The binder covered a surface of pyridoxamine 5'-phosphate oxidase from Cellulomonas made up of several strands and the loops and helices around them, with charged, polar and hydrophobic side chains interspersed. All structures were computed, and every statement about binding rests on a prediction, not a measurement.

The target sequence, possibly a single domain of the enzyme, was: MTGPRSTEQRRQDALYRLGHDVDAWVATTDTDTGTPRLTPLSFLWHDEALLFSTSAGSPTARNLATNPSVQVGIGLTRDVVLVQGTVETLPAISEELGDAFAAKAGFDPRTLSTAYPYFRLMPRTIQVWREEDELAGRWVMRGGVWQ

The starting 77-residue minibinder was: VISDDEYELLLFEGRRLLREIRQRRRRRRRRRGRRGRGARDEAAVEARLDELFKQFVDSTDEDEMDDILAQMMALAN

In silico complex, binder last:
Amino acid sequence: MTGPRSTEQRRQDALYRLGHDVDAWVATTDTDTGTPRLTPLSFLWHDEALLFSTSAGSPTARNLATNPSVQVGIGLTRDVVLVQGTVETLPAISEELGDAFAAKAGFDPRTLSTAYPYFRLMPRTIQVWREEDELAGRWVMRGGVWQ
Amino acid sequence: VISDDEYELLLFEGRRLLREIRQRRRRRRRRRGRRGRGARDEAAVEARLDELFKQFVDSTDEDEMDDILAQMMALAN
């Protein structure tokens, strides 16, 4: 492709990656120190949100417990899909959503002896771009609204 | 004793490996079809994978976690 993708094509490409990619880089921050953490997690795109799960004792889960601000990098740095938003810890998960996560991620947090909370990321912004000619128009979502 | 950072990375590896094993086995079943006692054998392997992954998640020892990953890999074949 020799020219920039349209906004609609970029939205479609982002939705494809969200629906098909299984793993993503998730950036979280320690509330007290401001120290960033970047770790790979499996995710499910469902109902306009990303669902994650990891051990309650992990540094990532501890960060998310007190700092809901998250960035997620999906795919390659030369083919950018970058999601920014806020996370809530789900108090419970439906059987349907739990089954969907297990099928996508390949493991079922509900069956583990260690606590594995579910975290739901509500996107606020999404950037999609490949080269500098795509920096203009890179925002395919702002304020939680597809552009 | 494994550090929190190392644990998170091994956990990601374990989740990825489990997914890969299940995908390989699903493709293999489609090619072979169900002959003889294949359905019971598949259930036994799934139960063993579940058991191994639970042990993996509960471990705090890197060498033990690596050994469990190797045992999971053996079930891919």
């Amino acid at each position: 492709m020799t020219g920039p993708r349209s906004t609609e094509q970029r939205r479609q490409d982002a939705l494809y990656r969200l629906g098909h990619d299984v793993d993503a880089w998730v950036a979280t921050t320690d509330t007290d120190t401001g120290t960033p953490r970047l770790t790979p997690l499996s995710f499910l795109w469902h109902d306009e949100a990303l669902l994650f799960s990891t051990s309650a004792g992990s540094p990532t889960a501890r960060n998310l417990a007190t700092n809901p601000s998250v960035q997620v990098g999906i795919g390659l740095t030369r083919d950018v899909v970058l999601v920014q938003g806020t996370v809530e810890t789900l108090p419970a998960i439906s059987e349907e959503l739990g089954d969907a996560f297990a099928a996508k991620a390949g493991f079922d947090p509900r069956t583990l002896s260690t606590a594995y909370p579910y975290f739901r990321l509500m996107p606020r912004t999404i950037q999609v771009w490949r080269e500098e000619d795509e920096l203009a128009g890179r925002w395919v979502m702002r304020g939680g609204v597809w552009q | 004793v494994i550090s929190d950072d190392e644990y998170e990375l091994l956990l990601f590896e374990g989740r990825r490996l489990l997914r890969e094993i299940r995908q390989r086995r699903r493709r293999r079943r489609r090619r072979r079809g169900r002959r003889g006692r294949g359905a019971r054998d598949e259930a036994a392997v799934e139960a063993r994978l579940d058991e191994l992954f639970k042990q993996f998640v509960d471990s705090t020892d890197e060498d033990e976690m690596d050994d469990i990953l190797a045992q999971m890999m053996a079930l891919a074949n």

In the starting model, binder helix 1 ran from target R37 and the S58–R62 segment, past target P40 and D23, to target F107. Binder helix 2 lay against the target's T111–Y116 stretch. All mutations were in the binder, and each mutant was built on and compared with the baseline, the best design up to that point.

Under D4→Y + E8→Y, the predicted affinity moved downward. In helix 1, D4 had formed a salt bridge with target R62, while E8 had paired with target R37 and hydrogen-bonded to target S58 and T60. The mutant could not be placed reliably, perhaps because two bulky, neutral rings had replaced the carboxylates serving this basic, polar patch.

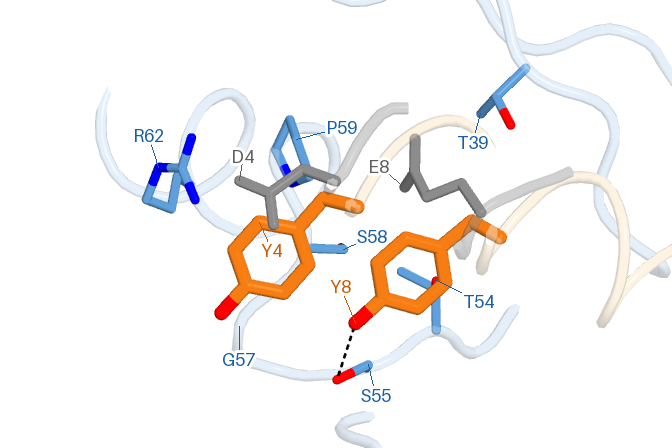
D4→Y and E8→Y near target T39, S58, P59 and R62, with old side chains gray, new ones orange and target residues blue. Throughout, dashed lines are the polar contacts of just the one model drawn; the text follows the consensus of the predictions, so the two can differ.

Introducing E8→Q + R15→V + R19→L + V57→Y lowered the predicted affinity. Glutamine kept the shape of E8 without its charge, and leucine could not reproduce the salt bridge from R19 to target D23. R15 had rested against target F107, and V57 against target L112 and Y116. No dependable complex emerged, and the individual effects could not be separated.

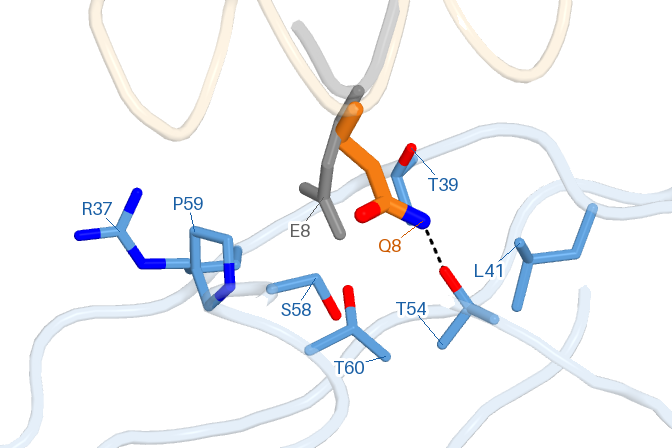
E8→Q beside target R37, T39, S58 and T60.

F12→N + R15→E was expected to improve binding. F12, midway along helix 1, had lain against target D23 and P40; asparagine stayed on P40 and hydrogen-bonded to its backbone and to target T39. E15 kept the contact with target F107 and added a hydrogen bond to target Y116. Binder Y7 also engaged target S55, and binder R16 reached target D23. The added polar pairing may have explained the gain, and both mutations entered the baseline.

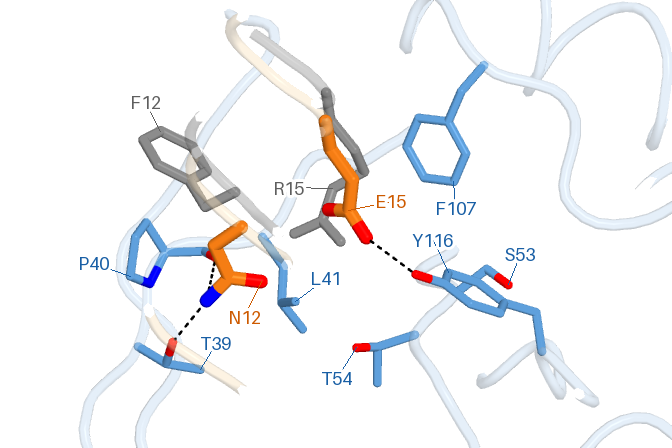
F12→N and R15→E with target T39, P40, F107 and Y116.

For D5→N + E8→L + L11→E + L18→Q, the predicted outcome was a large loss against the baseline. Both D5 and E8 had formed salt bridges with target R37, and neither replacement carried a charge. L18 had met target F107, whereas L11 had only grazed the target. The binding mode became uncertain, plausibly because R37 had lost its acidic partners.

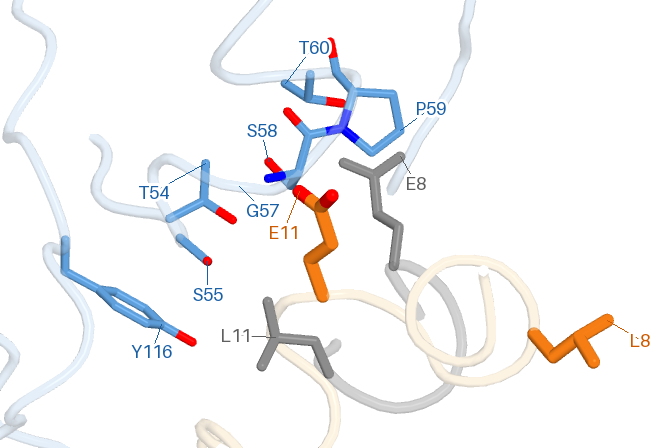
E8→L and L11→E, laid onto the earlier design's pose, near target S55, P59, T60 and Y116.

D4→W + N12→M + V57→S + D58→Q left a much weaker binder in the prediction. The mutations removed the charge facing target R62, the amide bonded to target T39 and P40, a nonpolar contact with target L112 and Y116, and the carboxylate bonded to target S113 and T114. With both helices altered and no trustworthy placement, the loss could not be traced to one site.

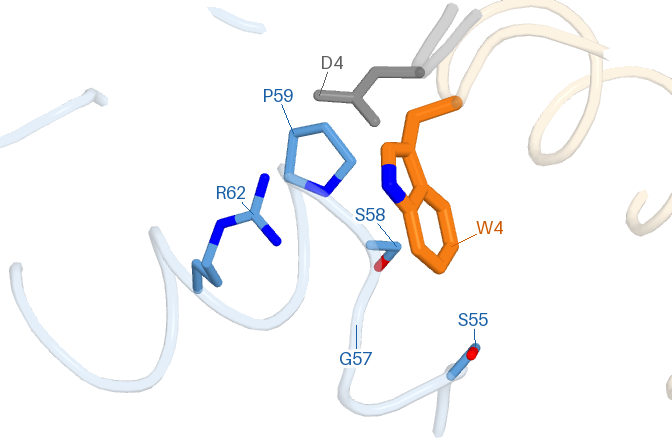
D4→W near target S58, P59 and R62.

In the E8→D + L10→Y + N12→F + E15→R mutant, predicted recognition of the target was far poorer, and no convincing complex was obtained. Positions 12 and 15 had reverted to their starting residues, giving up their hydrogen bonds, and L10 had made no steady contact. Aspartate kept the charge at position 8 but, being shorter, may have been unable to reach target R37 and T60 together.

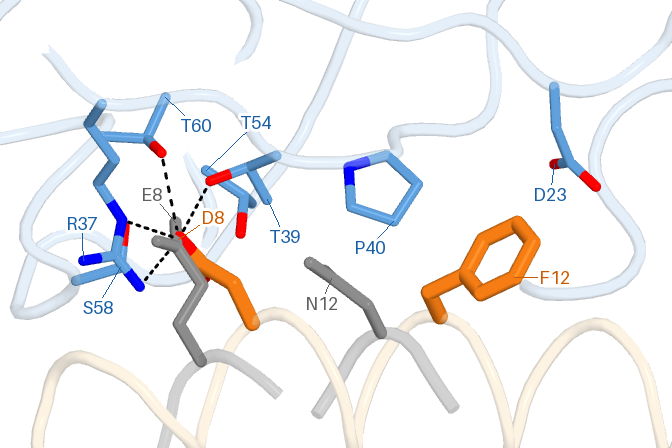
E8→D and N12→F among target D23, R37, P40 and T60.

With F53→Y + V57→T, both in helix 2, the computed affinity fell. Y53 met target F107 and L112 as phenylalanine had. T57 stayed against target Y116 and made a backbone hydrogen bond to target T114, but no longer touched target L112. In helix 1, the hydrogen bonds from N12 to the target P40 backbone and from E15 to target Y116 disappeared. The added hydroxyl at position 53 found no partner, and may have been unwelcome in a hydrophobic spot.

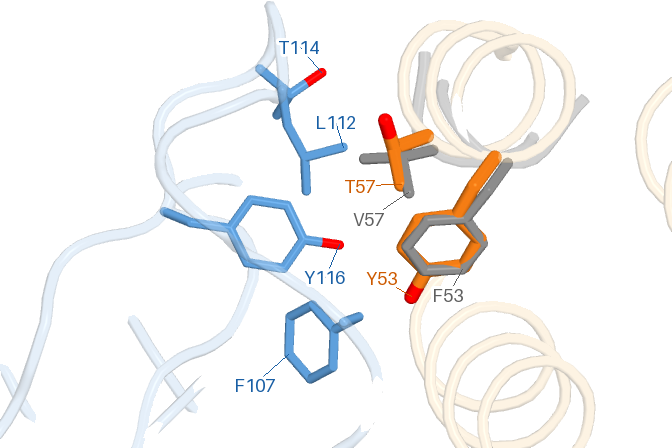
F53→Y and V57→T against target F107, L112, T114 and Y116.

Introducing R22→Q + V57→T raised the predicted affinity. Q22 gave up the arginine's hydrogen bond to the target G106 backbone and only brushed target F107. Threonine, shaped like valine but bearing a hydroxyl, hydrogen-bonded to target T114. Binder D50 gained a bond to the target S113 backbone, and binder Y7 moved from target S55 to P59. Since V57→T had appeared in both a loss and a gain, its effect seemed to depend on the accompanying mutation. This pair was carried forward.

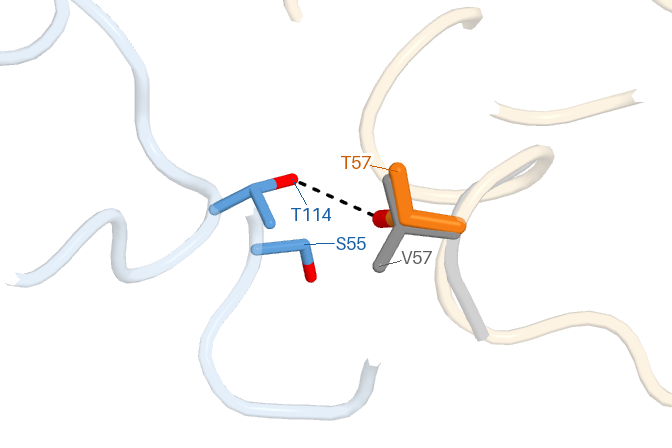
V57→T with target S55 and T114, the old binder laid onto the new pose.

D4→P + Y7→F + L11→F + E15→K was expected to weaken binding greatly. P4 lost the salt bridge to target R62, and F7 made only marginal contact. The larger F11 reached target F107 and Y116, while K15 exchanged a hydrogen bond with target Y116 for one with target S42. The binder shifted, breaking the bonds from E8 to the target T60 backbone and from R19 to target S42. The new aromatic contacts apparently did not make up for the disturbed polar ones.

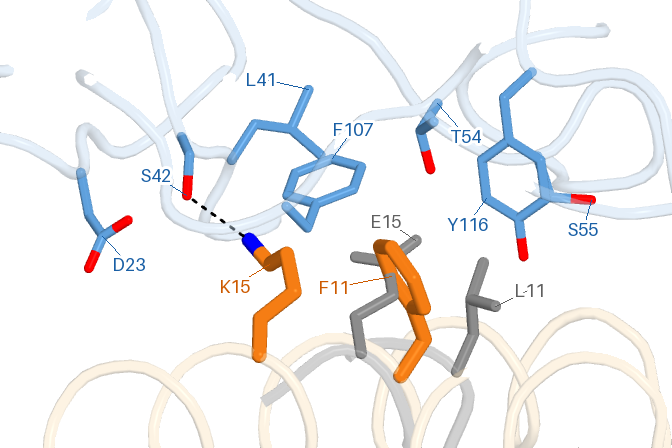
L11→F and E15→K near target S42, S55, F107 and Y116.

The predicted result of N12→F + F53→L, relative to the baseline, was a loss. F12 traded the hydrogen bond to target T39 for contact with target D23, P40 and L41. F53 had been resting against target Y116 in this baseline, whereas L53 met target F107 and L112. The binder moved, drawing Y7, L11 and E15 away from target P59, S55 and Y116, respectively. Leucine may have filled the space less well than a ring, although it was not tested alone.

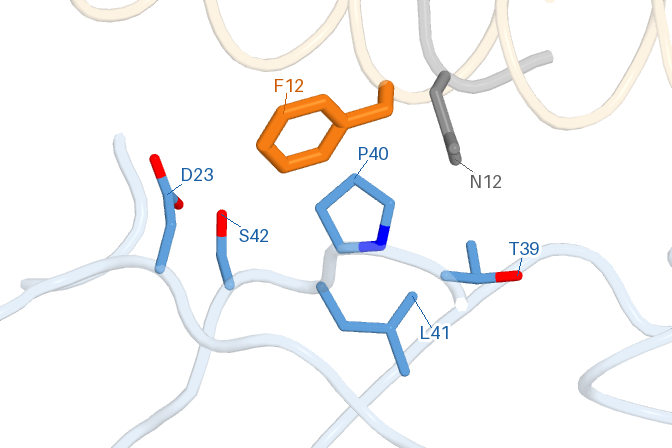
N12→F beside target D23, T39, P40 and L41.

E8→Y + E15→R + R26→E + D50→E made the binder much weaker by prediction, with no well-defined placement. E8 had engaged target R37 and T60, E15 had bonded to target Y116, and D50 had bonded to target S113; R26 had scarcely reached target G106. Losing the carboxylate at position 8 was a plausible cause, but the charge reversals and the longer acid at position 50 could also have contributed.

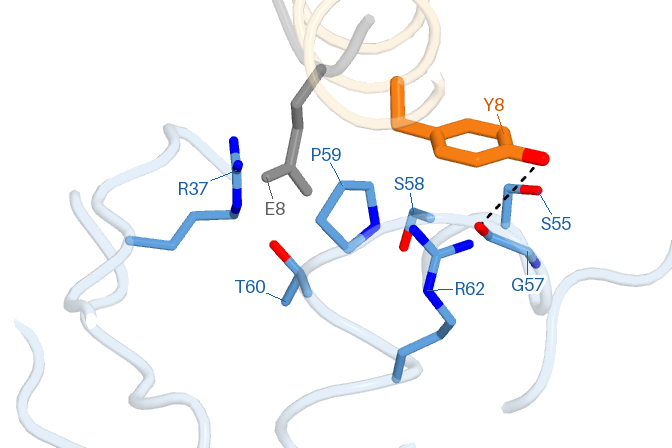
E8→Y near target R37, S58, T60 and R62.

In the E8→L + T57→L mutant, modelled recognition was much poorer. Leucine could supply neither the salt bridge and hydrogen bonds that E8 had made with target R37 and T60 nor the bond from T57 to target T114. Each helix thus lost a polar attachment, which may be why the complex could not be modelled with confidence.

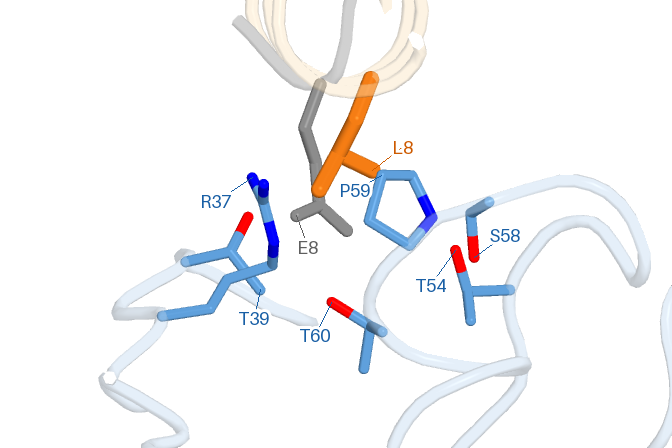
E8→L with target R37, T39, P59 and T60.

Under E8→L + K54→S, the predicted affinity dropped. L8 still lay against target T39 and P59, but the salt bridge to target R37 and the bonds to target T60 were gone, even as binder D4 picked up R37. In helix 2, K54 had touched target S113, whereas the shorter serine hardly reached target T114. The result suggested that nonpolar contact at position 8 could not replace the polar network.

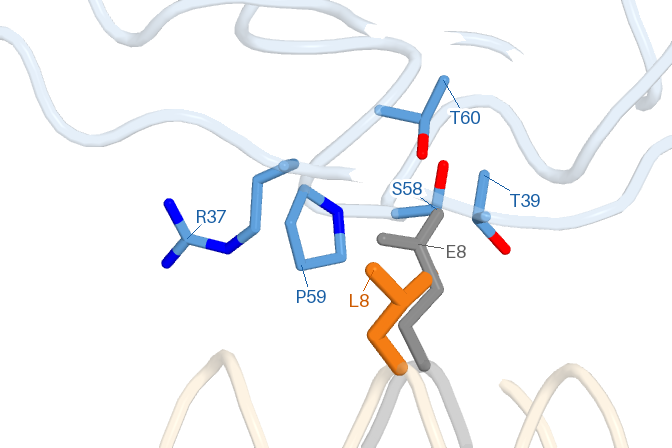
E8→L among target R37, T39, S58, P59 and T60.

Introducing D5→Q + E15→T + R19→F + K54→Q sharply lowered the computed affinity and left the binding mode unresolved. R19 had formed a salt bridge with target D23 and hydrogen bonds with target S42 and the A105 backbone, none of which phenylalanine could offer. The charge pairing of D5 with target R37 was also removed, and the residues facing target Y116 and S113 were shortened, so R19→F was only one of several possible causes.

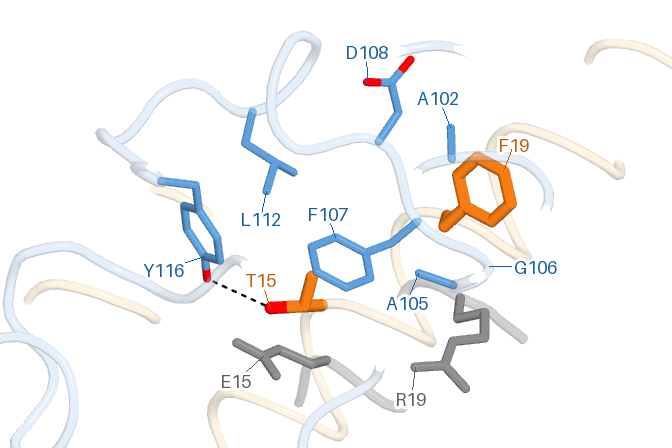
E15→T and R19→F near target A105, G106, F107 and Y116.

I2→V + N12→F + Q22→K + R24→E was expected to strengthen binding. F12 again gave up the bond to target T39 and settled against target D23, P40 and L41, with the binder shifting as in the N12→F + F53→L mutant. This time F53 was retained, and K22, a long cationic donor like the original arginine, restored the hydrogen bond to the target G106 backbone. Either difference might have explained the opposite outcome. Positions 2 and 24 made no lasting target contact, and all four mutations joined the baseline.

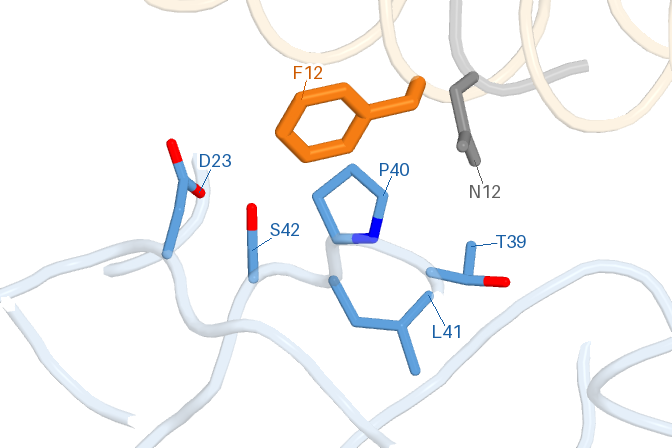
N12→F with target D23, P40, L41 and S42.

For Y7→R + R34→G + D66→L + L69→M, the comparison with the baseline was a predicted gain. Y7 had lain against target S55 and hydrogen-bonded to it, whereas R7 only skimmed it. Position 34, in a loop, and positions 66 and 69, in helix 3, had no steady target contact before or after. Hydrogen bonds from the binder to target T39, Y116 and the T114 backbone were also lost, so the contacts did not explain the improvement. These mutations were kept.

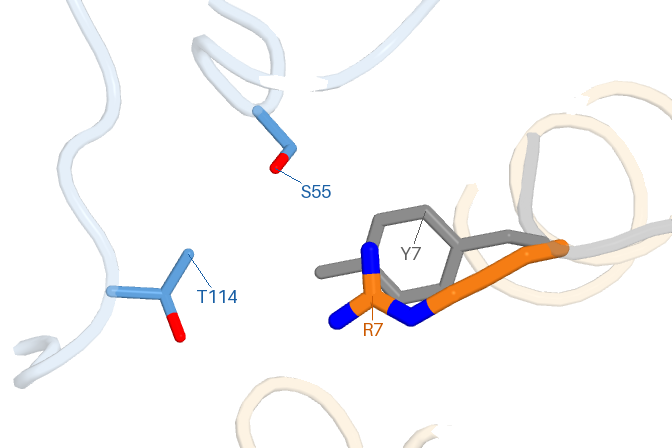
Y7→R near target S55 and T114.

That mutant was the best design overall, with a confidently modelled interface and far better predicted binding than the start. Its sequence was: VVSDDERELLLFEGERLLREIKQERRRRRRRRGGRGRGARDEAAVEARLDELFKQFTDSTDEDEMLDIMAQMMALAN

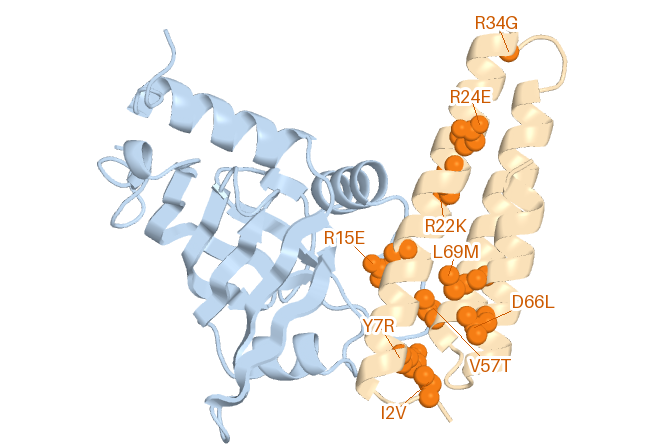
The whole final complex, with the target pale blue, the binder pale orange and side chains that differ from the start as orange spheres.

Taken together, the predictions favored an acidic beginning to binder helix 1, with D4 facing target R62, and D5 and E8 facing target R37. Glutamate at position 8 also hydrogen-bonded to target S58 and T60, and every mutant that replaced it fared worse, though none did so in isolation. Further along, the favored binder had phenylalanine or asparagine at position 12 over target P40, E15 and L18 against target F107, and R19 linking target D23, S42 and the A105 backbone. Lysine at position 22 supplied a donor to the target G106 backbone, although a glutamine lacking that bond was tolerated. On helix 2, the preference was for F53 against target F107 and L112, a small residue such as threonine at position 57, and D58 bonded to target T114. The combinations to avoid, by these predictions, were those that neutralized the acids at positions 4, 5 and 8, shortened E8, made position 19 hydrophobic, returned a positive charge to position 15, altered F53 or enlarged position 57.